# A minibinder against protoporphyrinogen oxidase

## The starting design

The target is protoporphyrinogen oxidase from Candidatus Methanoplasma termitum, possibly a single domain of it, and the binder is a 78-residue miniprotein. All structures and binding outcomes here are computed, and would need experiments to confirm them.

Target sequence: MGNKMPAKAVIYTSRLGKTRKIAKYIAKELHADEFDLKKQSVIDLSKYDHIVLGTGICAGKPYGALVSFLNENRNQLINKKESLFISCMYDDMKGVNQLERVSSELKIRDAFFFHGKGEKNDAGMEVSVDEFIKEMLKR

Starting binder: MKGKKLVVKEEVGDFIYTYIIRELDSGEYLVRRIKRRKDRPEDEPEKTFSAVFKKKNLEELLESFKRKGLEIKEEPLD

Predicted structure:
């Protein structure tokens, strides 16, 4: 094969649909496969160089399906690039502190959060999601 | 601050946090914080955080830097 972009997967868990909408948009823009952990907990990761993980937050915690997925697949993930996005209500340093704690709990070094109160693009998605996509394309 | 970014460095314990802040076309601000160990400057960052702040939230962040006596540097985007 000629020049090939890194193969990417967007793997997410969502309770109320907000994270799902964001994840679908990201996957489309990254030309990535998408996996809803509510529907599929076993994923063949061998095809992907970069795993983009997404979760909402409940009581300051990421959703358990993502935690379980990461624990069960840690060995497969060792040599892959991992990035995290979270959806949260905070639009200030509380959001920063929450992202810090969640990313540390999940052991993911590259993280971004979306609060839902920012300016929207033509697709009705926060501009911050486009900034995340730009960063992911550099991986 | 169009065409420029703000850079702030803060030492906390064994770590150096570098904030990189640039204005977006939307008038909001991309805030990145890069955490590195002081004794391992050539290693990959321990953590990179990113978020988009509205102007008022950025102003609060910058004020907190000033209260801590941290230098806020302007640098070109490239």
């Amino acid at each position: 094969m000629g020049n090939k972009m890194p193969a990417k997967a967007v793997i997410y868990t969502s309770r109320l649909g907000k994270t799902r909408k964001i994840a679908k948009y990201i996957a489309k823009e990254l030309h990535a496969d998408e996996f809803d952990l509510k529907k599929q907990s076993v994923i063949d990761l061998s095809k992907y160089d970069h795993i983009v993980l997404g979760t909402g937050i409940c009581a300051g915690k990421p959703y358990g399906a993502l935690v379980s997925f990461l624990n069960e697949n840690r060995n497969q993930l060792i040599n892959k690039k991992e990035s995290l996005f979270i959806s949260c209500m905070y639009d200030d340093m509380k959001g920063v502190n929450q992202l810090e704690r969640v990313s540390s709990e999940l052991k993911i070094r590259d993280a971004f959060f979306f609060h839902g109160k920012g300016e929207k693009n033509d697709a009705g998605m926060e501009v911050s999601v486009d900034e995340f996509i730009k960063e992911m394309l550099k991986r | 601050m169009k065409g420029k970014k703000l850079v702030v460095k803060e030492e906390v314990g064994d770590f150096i946090y570098t904030y990189i802040i640039r204005e977006l076309d939307s008038g909001e601000y991309l805030v990145r914080r890069i955490k590195r160990r002081k004794d391992r400057p050539e290693d990959e960052p321990e953590k990179t955080f990113s978020a988009v702040f509205k102007k008022k939230n950025l102003e609060e962040l910058l004020e907190s830097f000033k209260r801590k006596g941290l230098e806020i540097k302007e640098e070109p985007l490239d």

The binder docks by pairing its fourth strand with an edge strand of the target. Binder T48 and S50 make backbone hydrogen bonds with target R109, A111 and F113, and the backbone of binder V52 continues the pattern at target H115.

On one side of this pairing, binder R33, K47, F49, F53 and L61 meet the target helix that runs through M93, V96, L99, E100, S103 and S104. On the other, binder L30 covers target F112, while binder R22, L24 and V52 reach a second helix carrying S128 and E131. Two target loops close off the site: binder S26, E28 and K54 meet the K117–E119 loop, and binder N57 meets the loop holding D91.

Each mutant is built on the current lead, the best-scoring design at that point, and is compared with it.

## The K117–E119 loop

K54Y changes the binder loop just after strand 4, where the lysine donates a hydrogen bond to the backbone of target K117. The mutant scores below the starting design. It yields no dependable docked structure, so the tyrosine's contacts are unknown. A rigid ring may fit this spot less easily than a flexible chain.

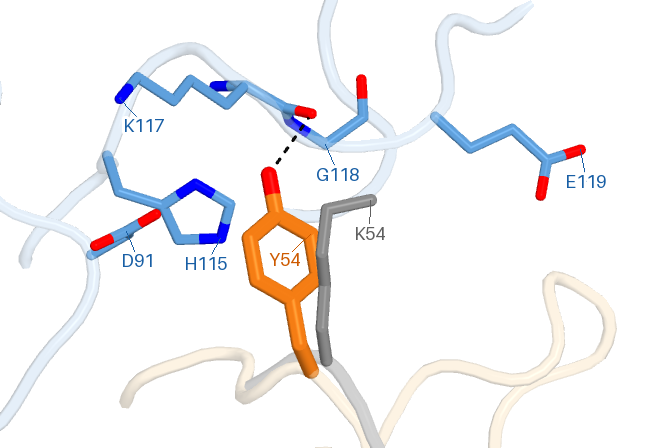
K54Y near target D91, H115 and K117–E119, with the old side chain in gray, the new one in orange and target residues in blue. In every panel, a dashed line is a polar contact in that particular model; the text counts only contacts that most of the models share.

E28D/R33W makes two edits in binder strand 3. E28 lies against target G118 and E119 and hydrogen-bonds to the E119 backbone, while R33 forms a salt bridge with target E100. The pair scores above the starting design and becomes the current lead. D28 keeps the backbone bond, despite sitting close to the like charge of E119, and W33 rests on target V96. Binder K54 also trades its K117 bond for a salt bridge with target E119. Covering a hydrophobic valine may be worth more than an exposed ion pair, but the gain cannot be assigned to either edit alone.

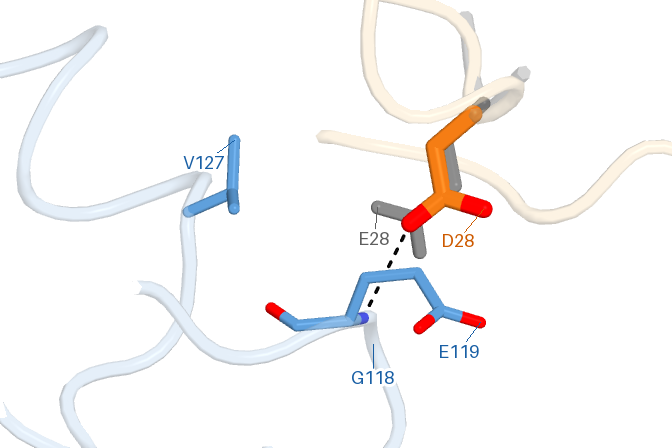
E28D with target G118, E119 and V127.

D28F puts an aromatic ring in place of the aspartate that bonds to the backbone of target E119. This scores far below the current lead. F28 touches target G118 but cannot accept a hydrogen bond, and the binder also loses the K54 salt bridge and a contact between S26 and target V127. Relieving the charge repulsion apparently does not make up for losing the polar anchor.

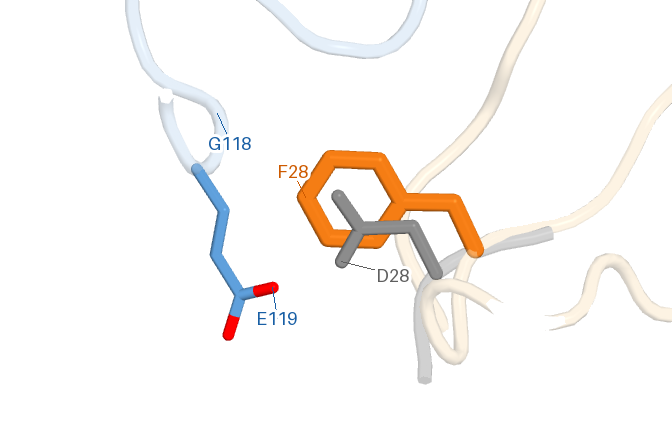
D28F beside target G118 and E119.

## Strand 4 and the surrounding contacts

F53W enlarges the ring at the end of binder strand 4, which in the current lead leans on target D92. The score falls below the lead's. W53 reaches target M93 and V96 as well as D92, yet binder S26 leaves target V127 and binder K47 loses its bond to target S103. The larger ring may buy local contact by shifting the rest of the binder.

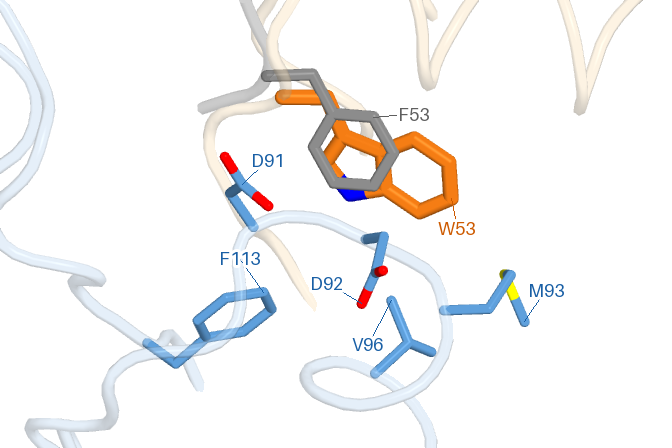
F53W among target D91, D92, M93, V96 and F113.

F49W/F53Y alters both phenylalanines of strand 4. F49 sits against target L99, E100, S103 and A111, and F53 against target D92. The mutant lands far below the current lead, with no trustworthy placement on the target. Both edits add bulk along the paired strand, but this result cannot say what the tryptophan does by itself.

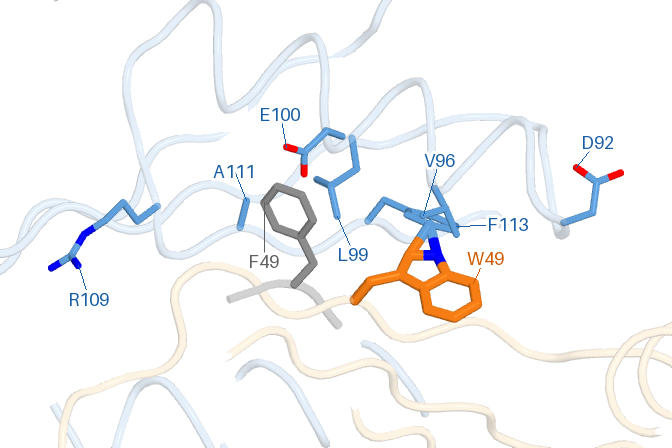
F49W with target residues including V96, L99, E100, A111 and F113.

D28N swaps the binder's carboxylate for an amide of nearly the same size, at the residue bonded to the target E119 backbone. It scores far below the current lead, and the binding mode becomes uncertain. Taken with D28F, this suggests that an acid matters here, perhaps because a carboxylate accepts a backbone hydrogen bond more strongly than an amide does.

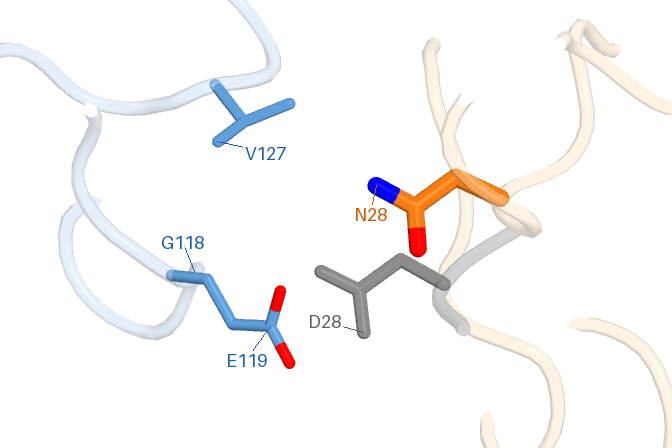
D28N near target G118, E119 and V127.

F53Y, now on its own, adds a hydroxyl to the binder ring that contacts target D92. The result is a score far below the current lead and no reliable complex. The hydroxyl may lack room or a partner. This edit alone could account for the drop with F49W/F53Y, which leaves tryptophan at 49 unresolved.

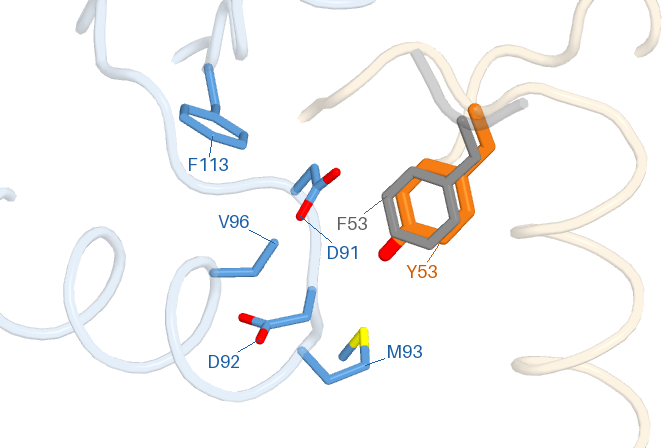
F53Y with target D91, D92, M93, V96 and F113.

R32L/N57F pairs an edit in binder strand 3 with one in helix 1. R32 has no consistent target contact, whereas N57 hydrogen-bonds to target D91, including its backbone. Together they score far below the current lead, and the docking is unresolved. Phenylalanine cannot supply the bonds to D91, but an effect of R32L on the binder's own fold is also possible.

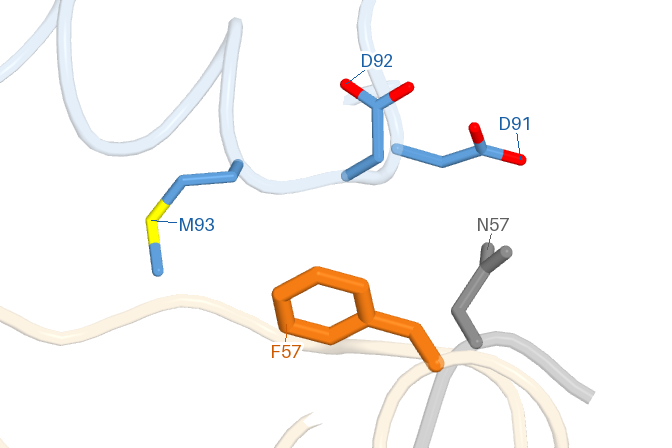
N57F beside target D91, D92 and M93.

F53V replaces the ring next to target D92 with a small, branched side chain. This mutant scores far below the current lead, without a credible docked model. Valine generally suits a strand, but it is probably too short to fill the space that phenylalanine occupies.

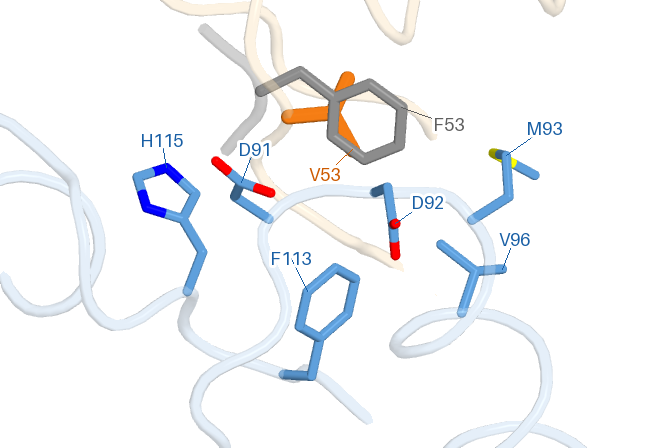
F53V with target D91, D92, M93, V96, F113 and H115.

## From strand 4 into helix 1

K54M removes the charge from the binder loop residue that forms a salt bridge with target E119. It scores above the current lead and is carried forward. M54 nestles against target D91, K117 and G118, and binder N57 now lies against D91. Methionine keeps lysine's slender, flexible shape, and settling between the two target loops seems to be worth more than the salt bridge.

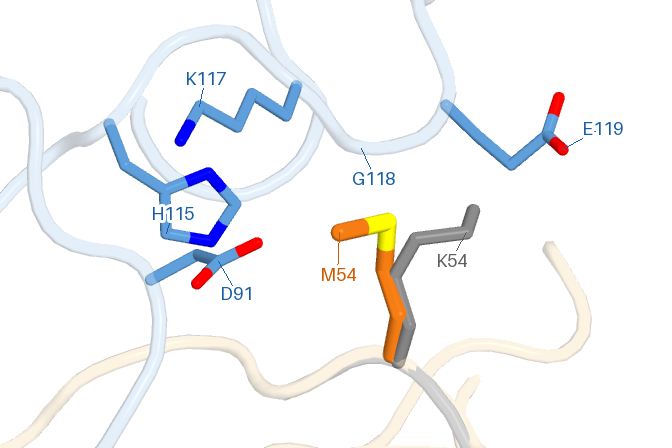
K54M with target D91, H115 and K117–E119.

V52I/N57H edits binder V52, which touches target S128 and makes a backbone bond to H115, and binder N57, which rests on target D91. The combination scores far below the current lead. I52 now pairs its backbone with target F113 and contacts F114, E131 and F132, while H57 touches target D91 and D92. Binder R22 moves its salt bridge from target E131 to E135, near the like charge of K138. These changes suggest that the binder has slid out of its strand register, though either edit could be responsible.

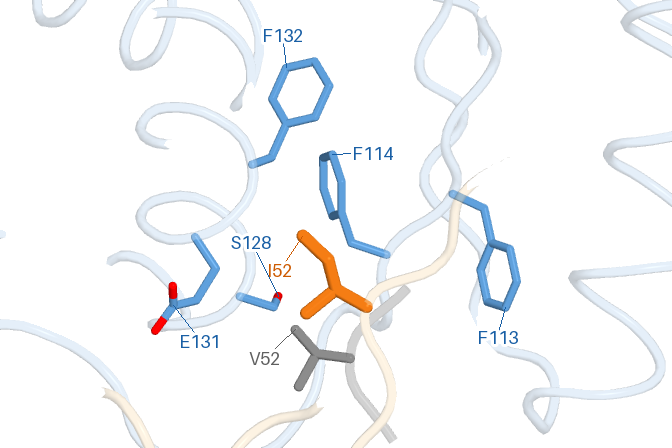
V52I with target F113, F114, S128, E131 and F132.

M54Y places a ring where the binder's methionine meets target D91, K117 and G118. Its score is far below the current lead's. Y54 contacts target H115, K117 and G118 and bonds to the K117 backbone, but it does not reach D91. Binder N57 and L61 also lose target D91 and M93, and binder S26 loses E119. The ring seems to engage one loop while drawing helix 1 away from the other, in keeping with the earlier drop for K54Y.

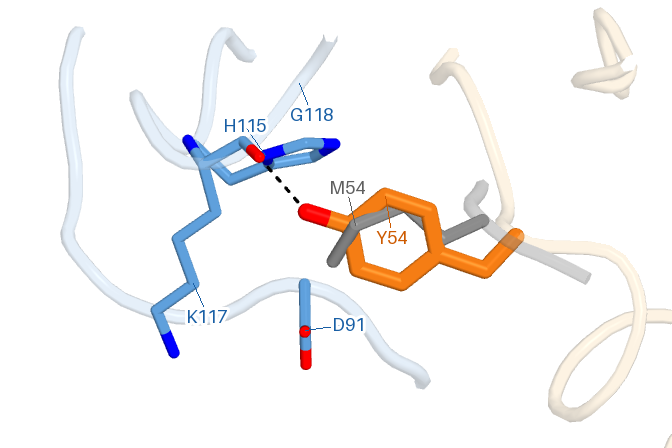
M54Y near target D91, H115, K117 and G118.

F53V returns on the lead containing M54, where F53 touches target D92 and V96. It scores far below this lead too. V53 only grazes target H115, and binder F49 loses its contacts with target S103 and A111. This supports the inference that position 53 needs a ring's reach to seat the strand against the target helix.

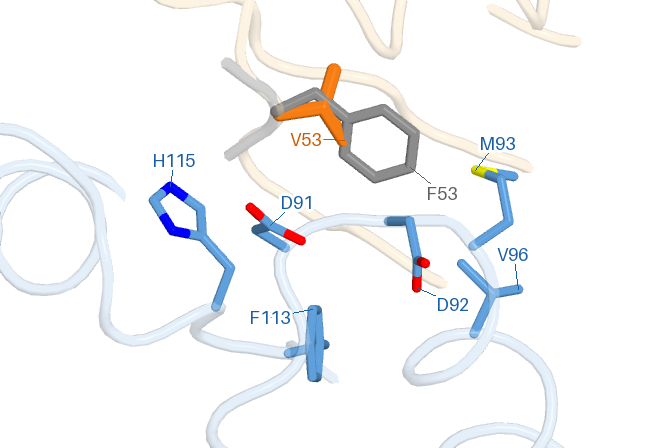
F53V with target residues including D92, M93, V96 and H115.

## Strand 4 against the L99–S104 helix face

D28E/F49N restores the binder's original glutamate in place of the aspartate bonded to the target E119 backbone. It also replaces the ring that covers target L99, E100, S103 and A111. The mutant scores below the current lead. E28 keeps the backbone bond and regains contact with target G118 and E119, while N49 touches target L99 and hydrogen-bonds to E100. Poorer hydrophobic cover at 49 is a plausible cause, but the two edits are not separated.

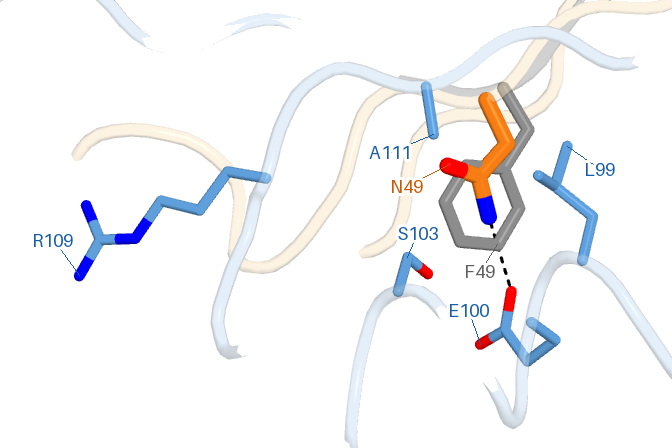
F49N with target L99, E100, S103, R109 and A111.

F49Q changes only that binder phenylalanine, with its contacts to target L99, E100, S103 and A111. The score drops far below the current lead's. Q49 still touches target L99 and forms a hydrogen bond with S103. As with asparagine, a new polar bond appears to be a poor exchange for a nonpolar side chain over L99.

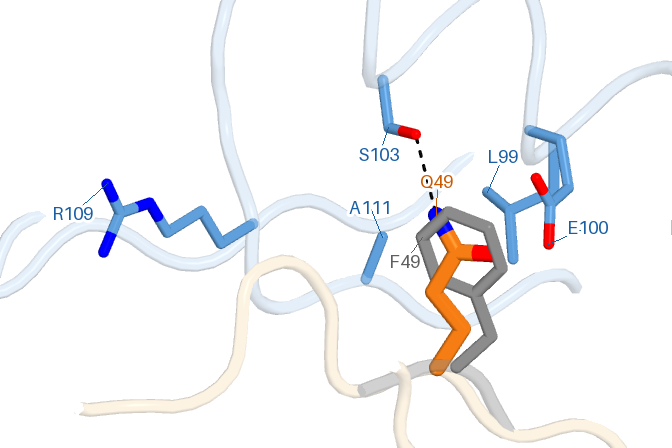
F49Q with target L99, E100, S103, R109 and A111.

F49L puts an aliphatic side chain in place of the same ring, between target A111 and helix residues L99, E100 and S103. This mutant scores above the current lead and replaces it. L49 contacts just target L99 and E100, but binder V52 gains target F112 and E131. Leucine keeps the site hydrophobic, and its smaller size may let the strand settle more closely further along.

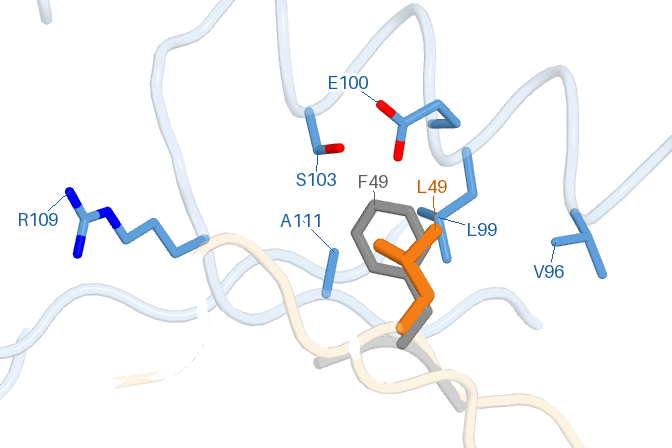
F49L with target V96, L99, E100, S103, R109 and A111.

K47R/S50A makes two edits in strand 4. Binder K47 forms a salt bridge with target E100, hydrogen-bonds to S103 and S104, and lies along R109. Binder S50 pairs its backbone with target A111 and F113 and touches F112. The mutant scores about level with the current lead, which stays in place. R47 bonds to target S103 and contacts S104 and R109 without the salt bridge, while A50 preserves the serine's contacts. Binder W33 gains target L99 and F113. Both edits may be tolerated, or their effects may cancel.

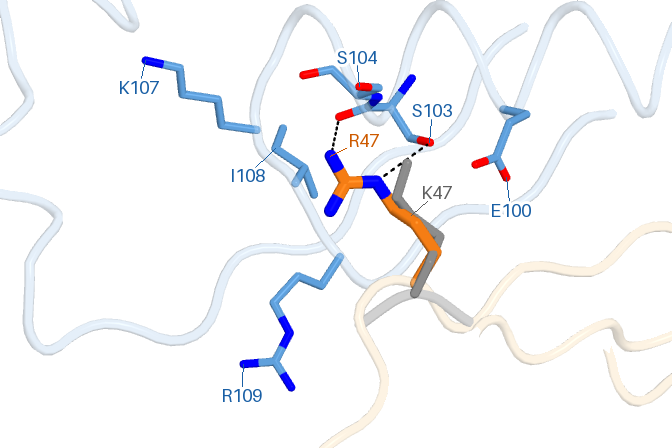
K47R with target E100, S103, S104 and K107–R109.

## The resulting complex

The best design overall is E28D/R33W/F49L/K54M. It scores far above the starting design, and its interface is predicted with confidence.

Final binder: MKGKKLVVKEEVGDFIYTYIIRELDSGDYLVRWIKRRKDRPEDEPEKTLSAVFMKKNLEELLESFKRKGLEIKEEPLD

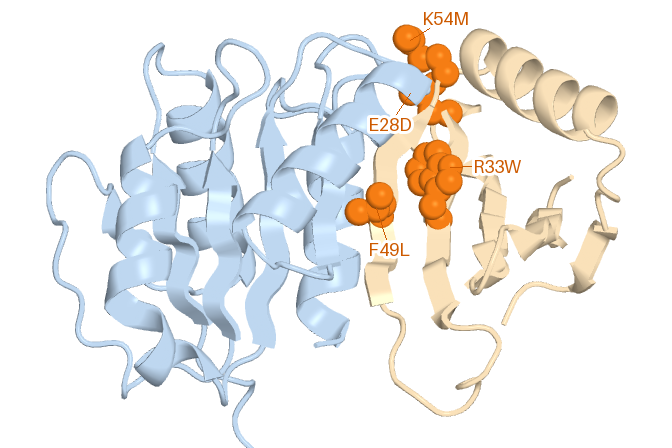
The whole final complex, with the target in pale blue, the binder in pale orange and the side chains that differ from the start as orange spheres.

## What the target wants from a binder

The predictions favor a binder strand paired with target R109, A111, F113 and H115 through the backbone of binder positions 48, 50 and 52. Binder R22, L24 and L30 support it at target E131 and F112, though they are untested. Near target S103 and S104, lysine at 47 serves, and arginine is comparable when accompanied by alanine at 50.

Along the target helix, the modelled preference is for hydrophobic side chains of the right size. Leucine does best at 49 over target L99, followed by phenylalanine, and designs with an amide there score lower. Position 53 favors phenylalanine over tryptophan, and strongly over tyrosine or valine. Tryptophan at 33 covers target V96, although its benefit is seen only together with E28D.

At the target loops, the predictions favor an acid at binder position 28 to bond to the E119 backbone, and a flexible methionine at 54 to span D91, K117 and G118. Neutral replacements at 28 and tyrosine at 54 are best avoided. Valine at 52 and asparagine at 57 remain the cautious choices, since their alternatives appear only in double mutants. Added local contact is not expected to improve binding when it disturbs the strand pairing or pulls the binder off either loop.